Engineer: The target is a putative hydrolase of the HAD superfamily from Bacillaceae, with this sequence: MIKAILFDLDGTLLNRDPSVLHYIENQYQRLTEHVSHIPKEMYIRRFVELDNRGYVWKDKVFQQLVHEFNITGVTSEELLQDYIRNFKHYCVPFSNLIPTLEVLWEENITLGLITNGKGHFQMNNIRALGIEAFFETILISEWEGIKKPDPQIFEKALELLGVSPAESIFVGDHPENDMGEKRWLG

The starting design is a 64-residue minibinder: MTIRELVELLARLAAGEDEDGEYSDRENGYLMFAGKVYPFPPSPEEVEAAVDAFVREYERQERQ

Predicted complex (target, then binder):
């Protein structure tokens, strides 16, 4: 009998692609004074490319943008702090998010969340989605000092929830990053 | 709720497009159960086969 479900955040609960686009479009508009020499679509496209689906932390992304486009009047650190402070305002859920979590909760299924990322940044996004209260445990890799695919983070979540692997499902969107490619091919 | 109903619910969450007409590039979604990884759901047309595979393994585990 399944007693618990563990979720990834990015690409599973948070629809990251539109969230990223909404954020960076808004940043461009707010910082027009410093970035208007760059065509808007070029700035956005390059941010998305450098971000590499979230696998590159934004300090490196903004350092490269500032250098590549000769941005003056604002530093890469200031752009990074803008991202950290404001990204939460652009979190787009998948349309089924809240109804799905409500059904699981009504069925007395215990929920956990395991996400690789920066502690406060990930938690801000979880709160912005309005989903924090659904989860009995939330493990964020920076705070835990362990990240997927290390089995220890999965083992820790199961222990905290008081369930076995046979009673649990993990839901993610990037098996190559969470599991070995050979296991996926089966 | 049956195990099939549960897995179908999770599949709908994993397969969704947003309301703005932008799509998720969620091509390699997966479930992990009892140390095994299942493709889930890679696309709408493959979702039923993925659900069937998972349910068969779950029912096998329950009989052990």
């Amino acid at each position: 009998m399944i007693k618990a479900i563990l979720f990834d955040l990015d690409g599973t609960l948070l629809n990251r692609d539109p969230s990223v686009l909404h954020y960076i479009e808004n940043q461009y508009q707010r910082l027009t004074e410093h970035v208007s020499h760059i065509p808007k679509e070029m700035y956005i496209r390059r941010f998305v490319e450098l971000d590499n689906r979230g696998y590159v932390w934004k300090d490196k992304v903004f350092q490269q943008l500032v250098h590549e486009f000769n941005i003056t009047g604002v530093t890469s650190e200031e752009l990074l702090q803008d991202y950290i402070r404001n990204f939460k305002h652009y979190c787009v859920p998948f349309s089924n998010l809240i109804p799905t979590l409500e059904v699981l909760w009504e069925e007395n299924i215990t929920l956990g969340l395991i996400t690789n990322g920066k502690g406060h940044f990930q938690m801000n996004n979880i709160r912005a989605l309005g989903i924090e209260a659904f989860f009995e445990t939330i493990l964020i890799s920076e705070w835990e000092g362990i990240k997927k695919p290390d089995p220890q983070i999965f083992e820790k979540a199961l222990e905290l929830l008081g369930v076995s692997p046979a009673e649990s499902i993990f839901v993610g969107d990037h098996p190559e990053n969470d599991m070995g490619e050979k296991r996926w091919l089966g | 709720m049956t195990i099939r109903e549960l897995v179908e619910l999770l599949a709908r969450l994993a397969a969704g497009e947003d309301e703005d007409g932008e799509y998720s590039d969620r091509e390699n979604g997966y479930l992990m159960f009892a140390g095994k990884v299942y493709p889930f759901p890679p696309s709408p047309e493959e979702v039923e086969a993925a659900v069937d595979a998972f349910v068969r393994e779950y029912e096998r585990q329950e009989r052990q």

Where does it sit?

Analyst: Its first helix lies against a largely hydrophobic surface that includes target I5, F7, T100 and L104, while its first strand pairs with the target strand at F170 and G172. All structures and binding changes here are computed, and no measurement confirms them.

Engineer: Does E62->K weaken or strengthen binding?

Analyst: Neither; predicted binding is steady. Binder E62, in the second helix, hydrogen bonds to the backbone of target M1. Lysine makes no lasting contact, so that bond seems dispensable. The starting design remains the running best.

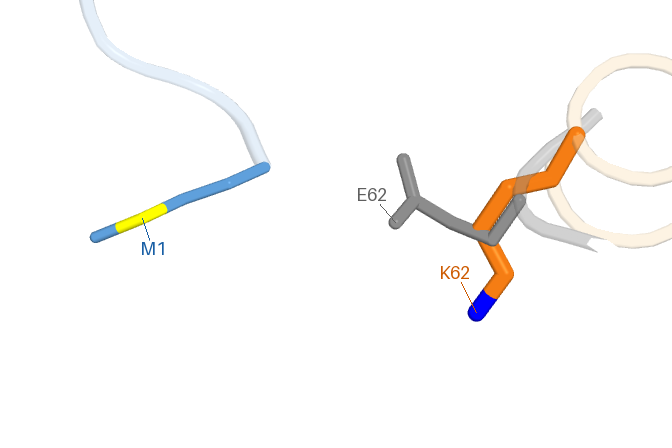
E62->K beside target M1, with the old side chain gray, the new one orange and target residues blue. Throughout, dashed lines are the polar contacts of just the one model drawn; only those that persist from model to model count as bonds in the text.

Engineer: What is your verdict on L13->F: a help, a hindrance, or neither?

Analyst: A large predicted help, and it becomes the running best. In the first helix, leucine touches target F7 and T100; phenylalanine reaches target T12, L13, N96, L97 and T100. Binder D25 also gains contacts with target F94 and S95, although binder L6 and L10 lose some packing. The larger ring probably fills this pocket more fully.

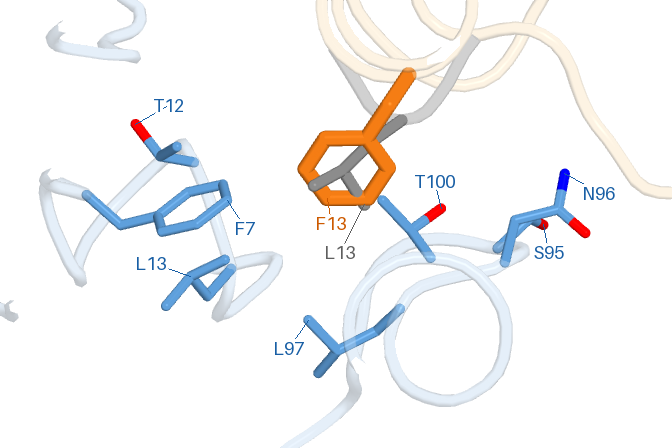
L13->F among target F7, T12, L13, N96, L97 and T100.

Engineer: Does the I3->Y + D18->Y variant hold on more tightly?

Analyst: Seemingly not; its modelled grip loosens. Binder position 3 only grazes target I2 either way. In the loop, Y18 presses against target S95 and N96, which aspartate merely brushes, but binder D25 loses its hold on target F94 and S95. The ring may displace the loop, though this pair cannot separate the mutations.

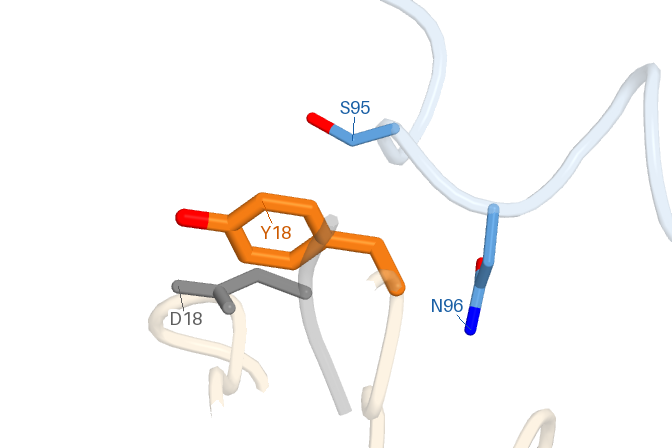
D18->Y beside target S95 and N96.

Engineer: Is G29->R + Y58->W predicted to be the better binder?

Analyst: No, predicted worse. Replacing glycine in the first strand, arginine reaches target T12 and F94, while binder R26 loses its bonds to the backbone of target G11 and T12. In the second helix, tryptophan still meets target I2 but loses tyrosine's bond to target M1. Either mutation could be responsible.

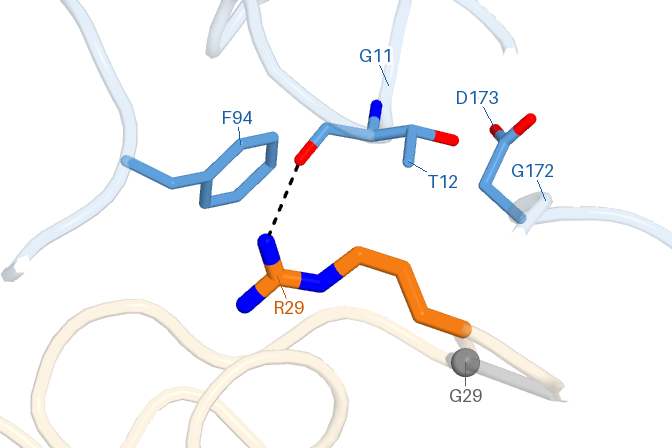
G29->R near target G11, T12, F94, G172 and D173.

Engineer: Comment on whether R26->L + F33->H favours or disfavours binding.

Analyst: It is predicted to do neither, so the running best stays. Leucine gives up the loop arginine's contacts with target G11, T12 and F94. Histidine, in the first strand, keeps target A166 but loses I2. Those lost contacts appear expendable, at least in combination.

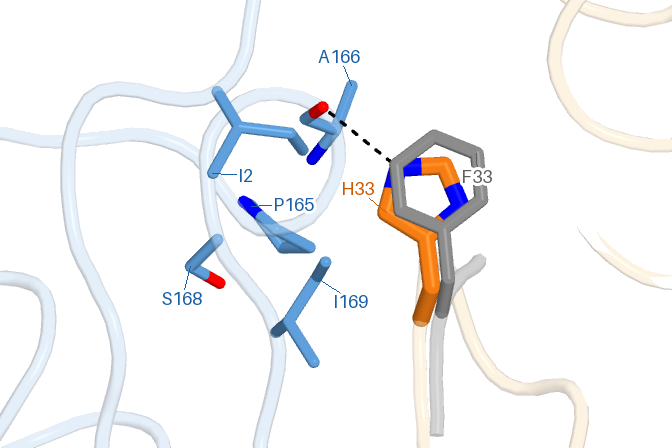
F33->H near target I2, A166 and I169.

Engineer: Choose one label for R26->Q + Y30->N: beneficial, detrimental, or neutral.

Analyst: Detrimental, by prediction. Binder Y30, in the first strand, lies across target F170 and G172 through P175 and hydrogen bonds to D178. Asparagine keeps only the backbone pairing with G172. Binder positions 25 and 26 also lose contacts. Since the previous variant tolerates losing R26, the missing ring is the likelier cause.

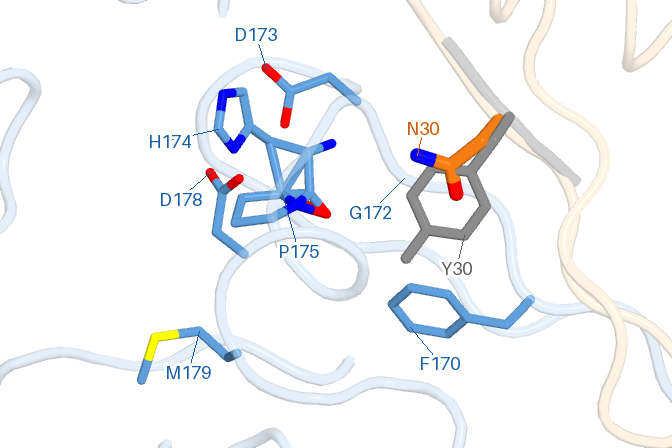
Y30->N beside target F170, G172, H174, P175 and D178.

Engineer: Does Y38->F + E46->A weaken or strengthen binding?

Analyst: It strengthens predicted binding, and both mutations join the running best. Binder position 38, in the second strand, sheds a hydroxyl, and position 46, in the second helix, sheds a charge. Neither has a stable target contact before or after, so contacts cannot explain the gain or apportion it.

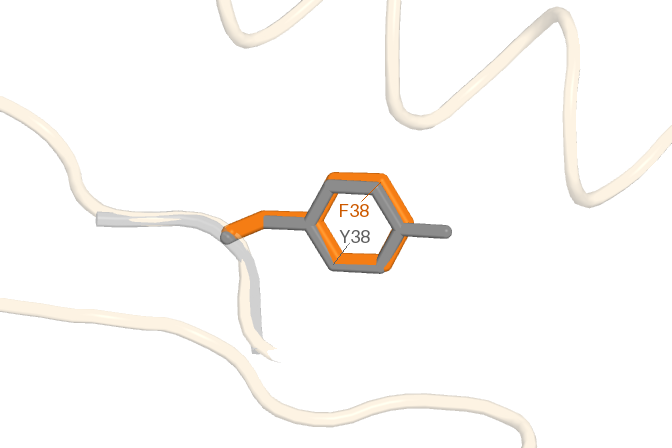
Y38->F, with no target residue close enough to draw.

Engineer: Is L9->F a help, a hindrance, or neither?

Analyst: Neither, really, in the predictions, so leucine stays. Both side chains rest on target T100, V103 and L104 from the first helix. The ring finds no new partner, and binder F13 loses some packing, so extra bulk seems to offer little here.

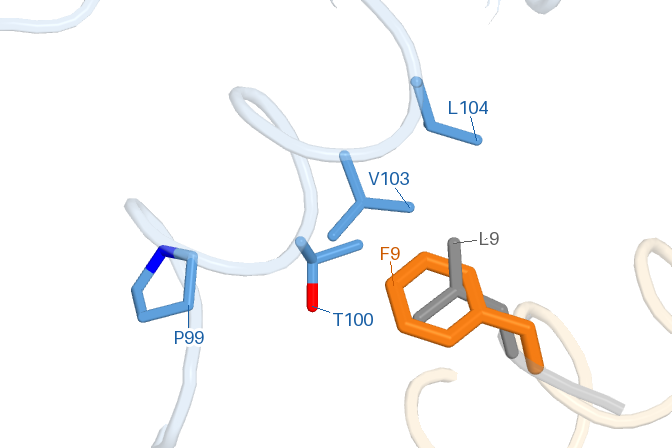
L9->F against target T100, V103 and L104.

Engineer: Does the E19->P variant grip the target more tightly?

Analyst: Seemingly not; its computed grip loosens. Either loop residue only skims target S95 and N96, but with proline, binder D25 loses its hydrogen bonds to target S95 and binder F13 loses target F94. Proline's restricted backbone may bend the loop unfavourably.

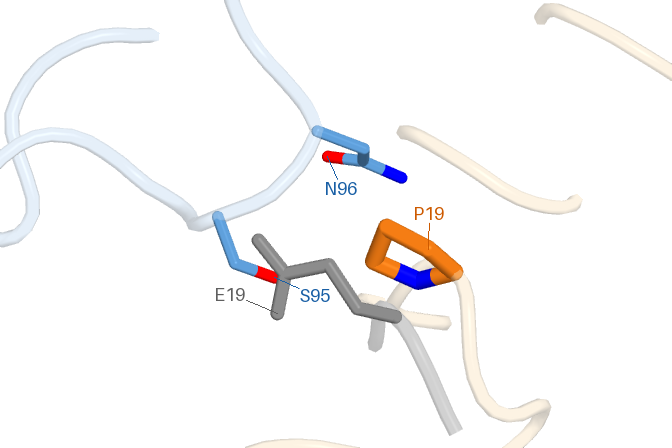
E19->P near target S95 and N96.

Engineer: Is M32->E expected to give the better binder?

Analyst: No, predicted comparable, and it is not kept. This first-strand side chain trades packing against target F170 and K182 for M179 and W184. The backbone bond to F170 survives, which may be why a charged replacement is tolerated.

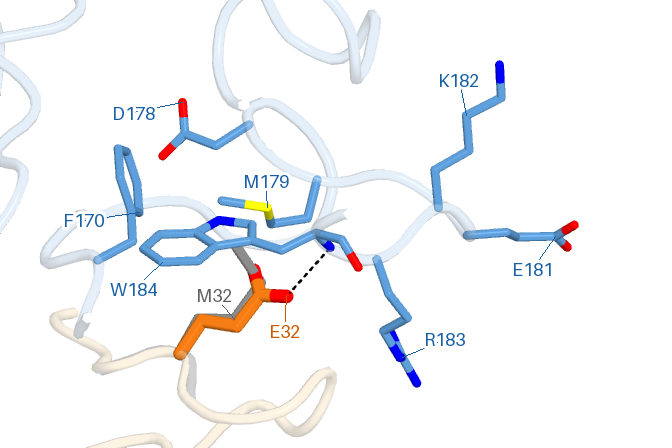
M32->E among target F170, M179, K182 and W184.

Engineer: Does Y30->F + M32->S favour or disfavour binding?

Analyst: Neither, as modelled, so the running best stands. Phenylalanine loses the hydrogen bond to target D178 but preserves the ring's packing. Serine loses packing against target F170, yet both positions keep their backbone pairing. This suggests that binder Y30's ring matters more than its hydroxyl.

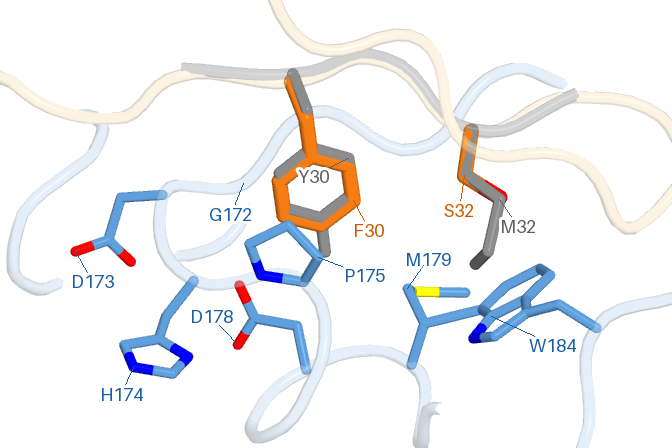
Y30->F + M32->S near target G172, H174, P175, D178 and M179.

Engineer: Would you label L9->T beneficial, detrimental, or neutral?

Analyst: Neutral in the predictions, and it is not carried forward. The smaller, more polar threonine only brushes target T100 and V103 and no longer reaches L104. With phenylalanine also tolerated, binder position 9 appears permissive.

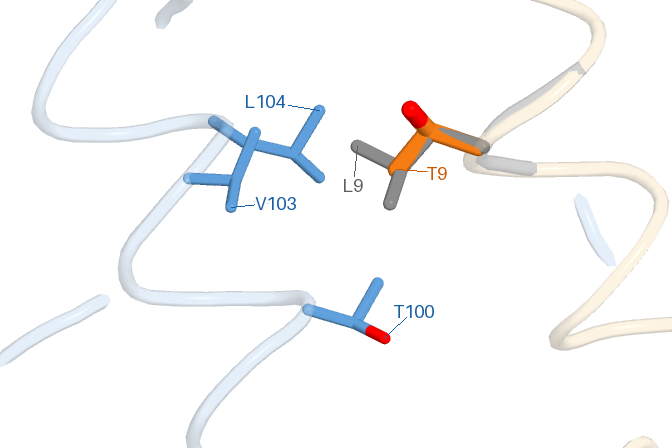
L9->T beside target T100, V103 and L104.

Engineer: Does F33->Y weaken or strengthen binding?

Analyst: Neither; computed binding holds steady, and phenylalanine stays. Tyrosine keeps the packing against target I2 and A166 and adds a hydrogen bond to the A166 backbone. That bond may only repay the cost of taking the hydroxyl out of water.

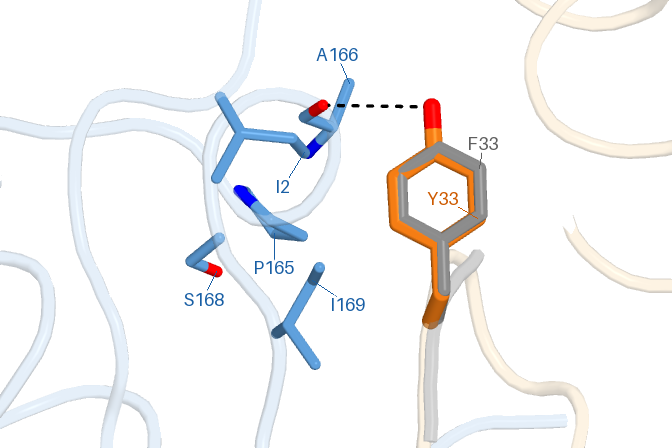
F33->Y near target I2, A166 and I169.

Engineer: Your verdict on D20->N: a help, a hindrance, or neither?

Analyst: A predicted help, and it enters the running best. Neither loop residue touches the target consistently, though binder L10 gains packing against target V171. Removing a charge from this acidic binder loop might ease repulsion, but direct contacts do not explain the result.

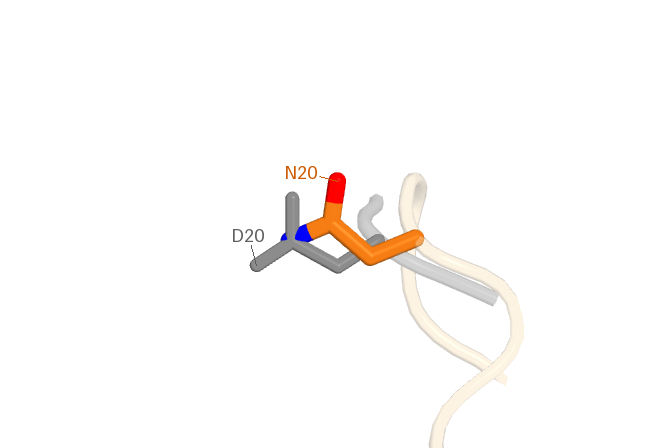
D20->N, with no target residue near enough to show.

Engineer: Does Y30->V + L31->F hold on more tightly?

Analyst: Seemingly not; its predicted grip loosens greatly. Valine keeps the backbone pairing but loses target F170, H174, P175 and D178. Next door, phenylalanine meets target I169 and V171 as leucine does, while binder L10, F13 and D25 each lose some packing. The missing ring at 30, crowding at 31, or both could be responsible.

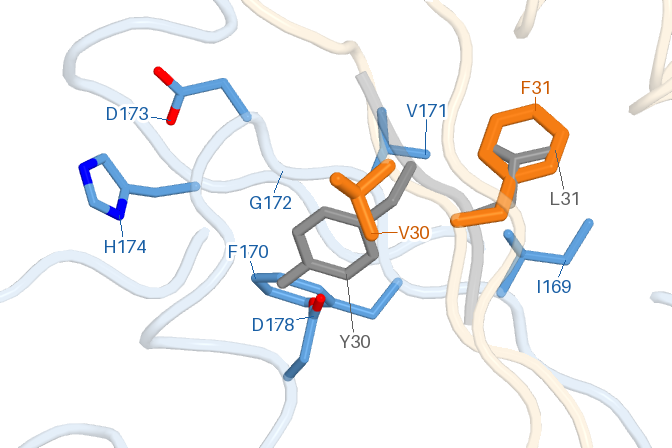
Y30->V + L31->F along target I169 through H174 and D178.

Engineer: Is D18->Y alone predicted to be the better binder?

Analyst: No, predicted far worse. Tyrosine settles against target S95, but binder D25 again loses target F94, and binder R26 loses its bond to target G11. This isolates the mutation from I3->Y and supports the inference that bulk at 18 disturbs the loop.

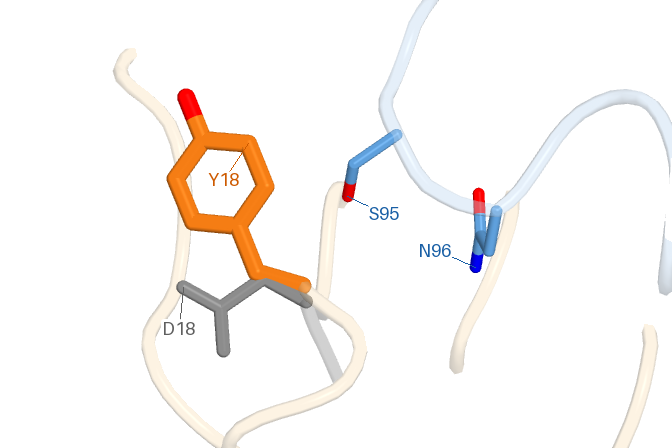
D18->Y next to target S95 and N96.

Engineer: Comment on whether Y58->M favours or disfavours binding.

Analyst: It disfavours predicted binding. Methionine still touches target I2 but loses the hydrogen bond to the backbone of target M1. The tryptophan-containing variant loses that bond too, so tyrosine's hydroxyl plausibly helps anchor the second helix.

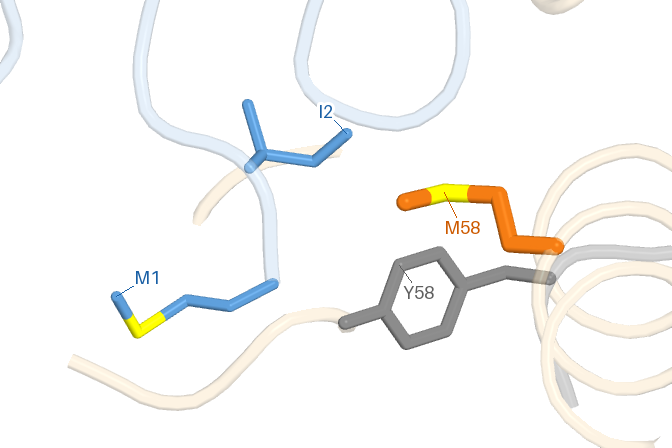
Y58->M beside target M1 and I2.

Engineer: Which design is best overall?

Analyst: The one carrying L13->F + D20->N + Y38->F + E46->A, predicted to bind far better than the start: MTIRELVELLARFAAGEDENGEYSDRENGYLMFAGKVFPFPPSPEAVEAAVDAFVREYERQERQ

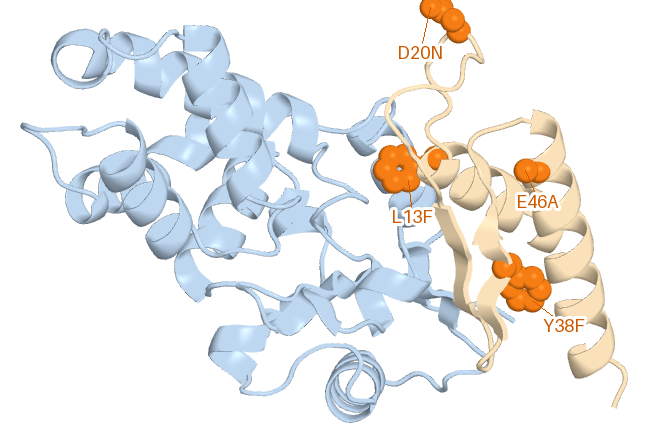
The final complex, with the target pale blue, the binder pale orange and side chains that differ from the start as orange spheres.

Engineer: What does this target want from a binder?

Analyst: The predictions favour phenylalanine at binder position 13, in the pocket by target L97 and T100, and tyrosine at 58, bonding to target M1. They also favour a strand paired with target F170 and G172, probably with an aromatic ring at 30 and leucine at 31, though that evidence comes from paired mutations. Away from direct contact, they prefer binder N20, and F38 together with A46.

Binder positions 9, 32, 33 and 62 tolerate the replacements tried. The predictions argue against tyrosine at 18, proline at 19, and R29 combined with W58. A new contact seems to be worth little here if the neighbouring loop loses its own.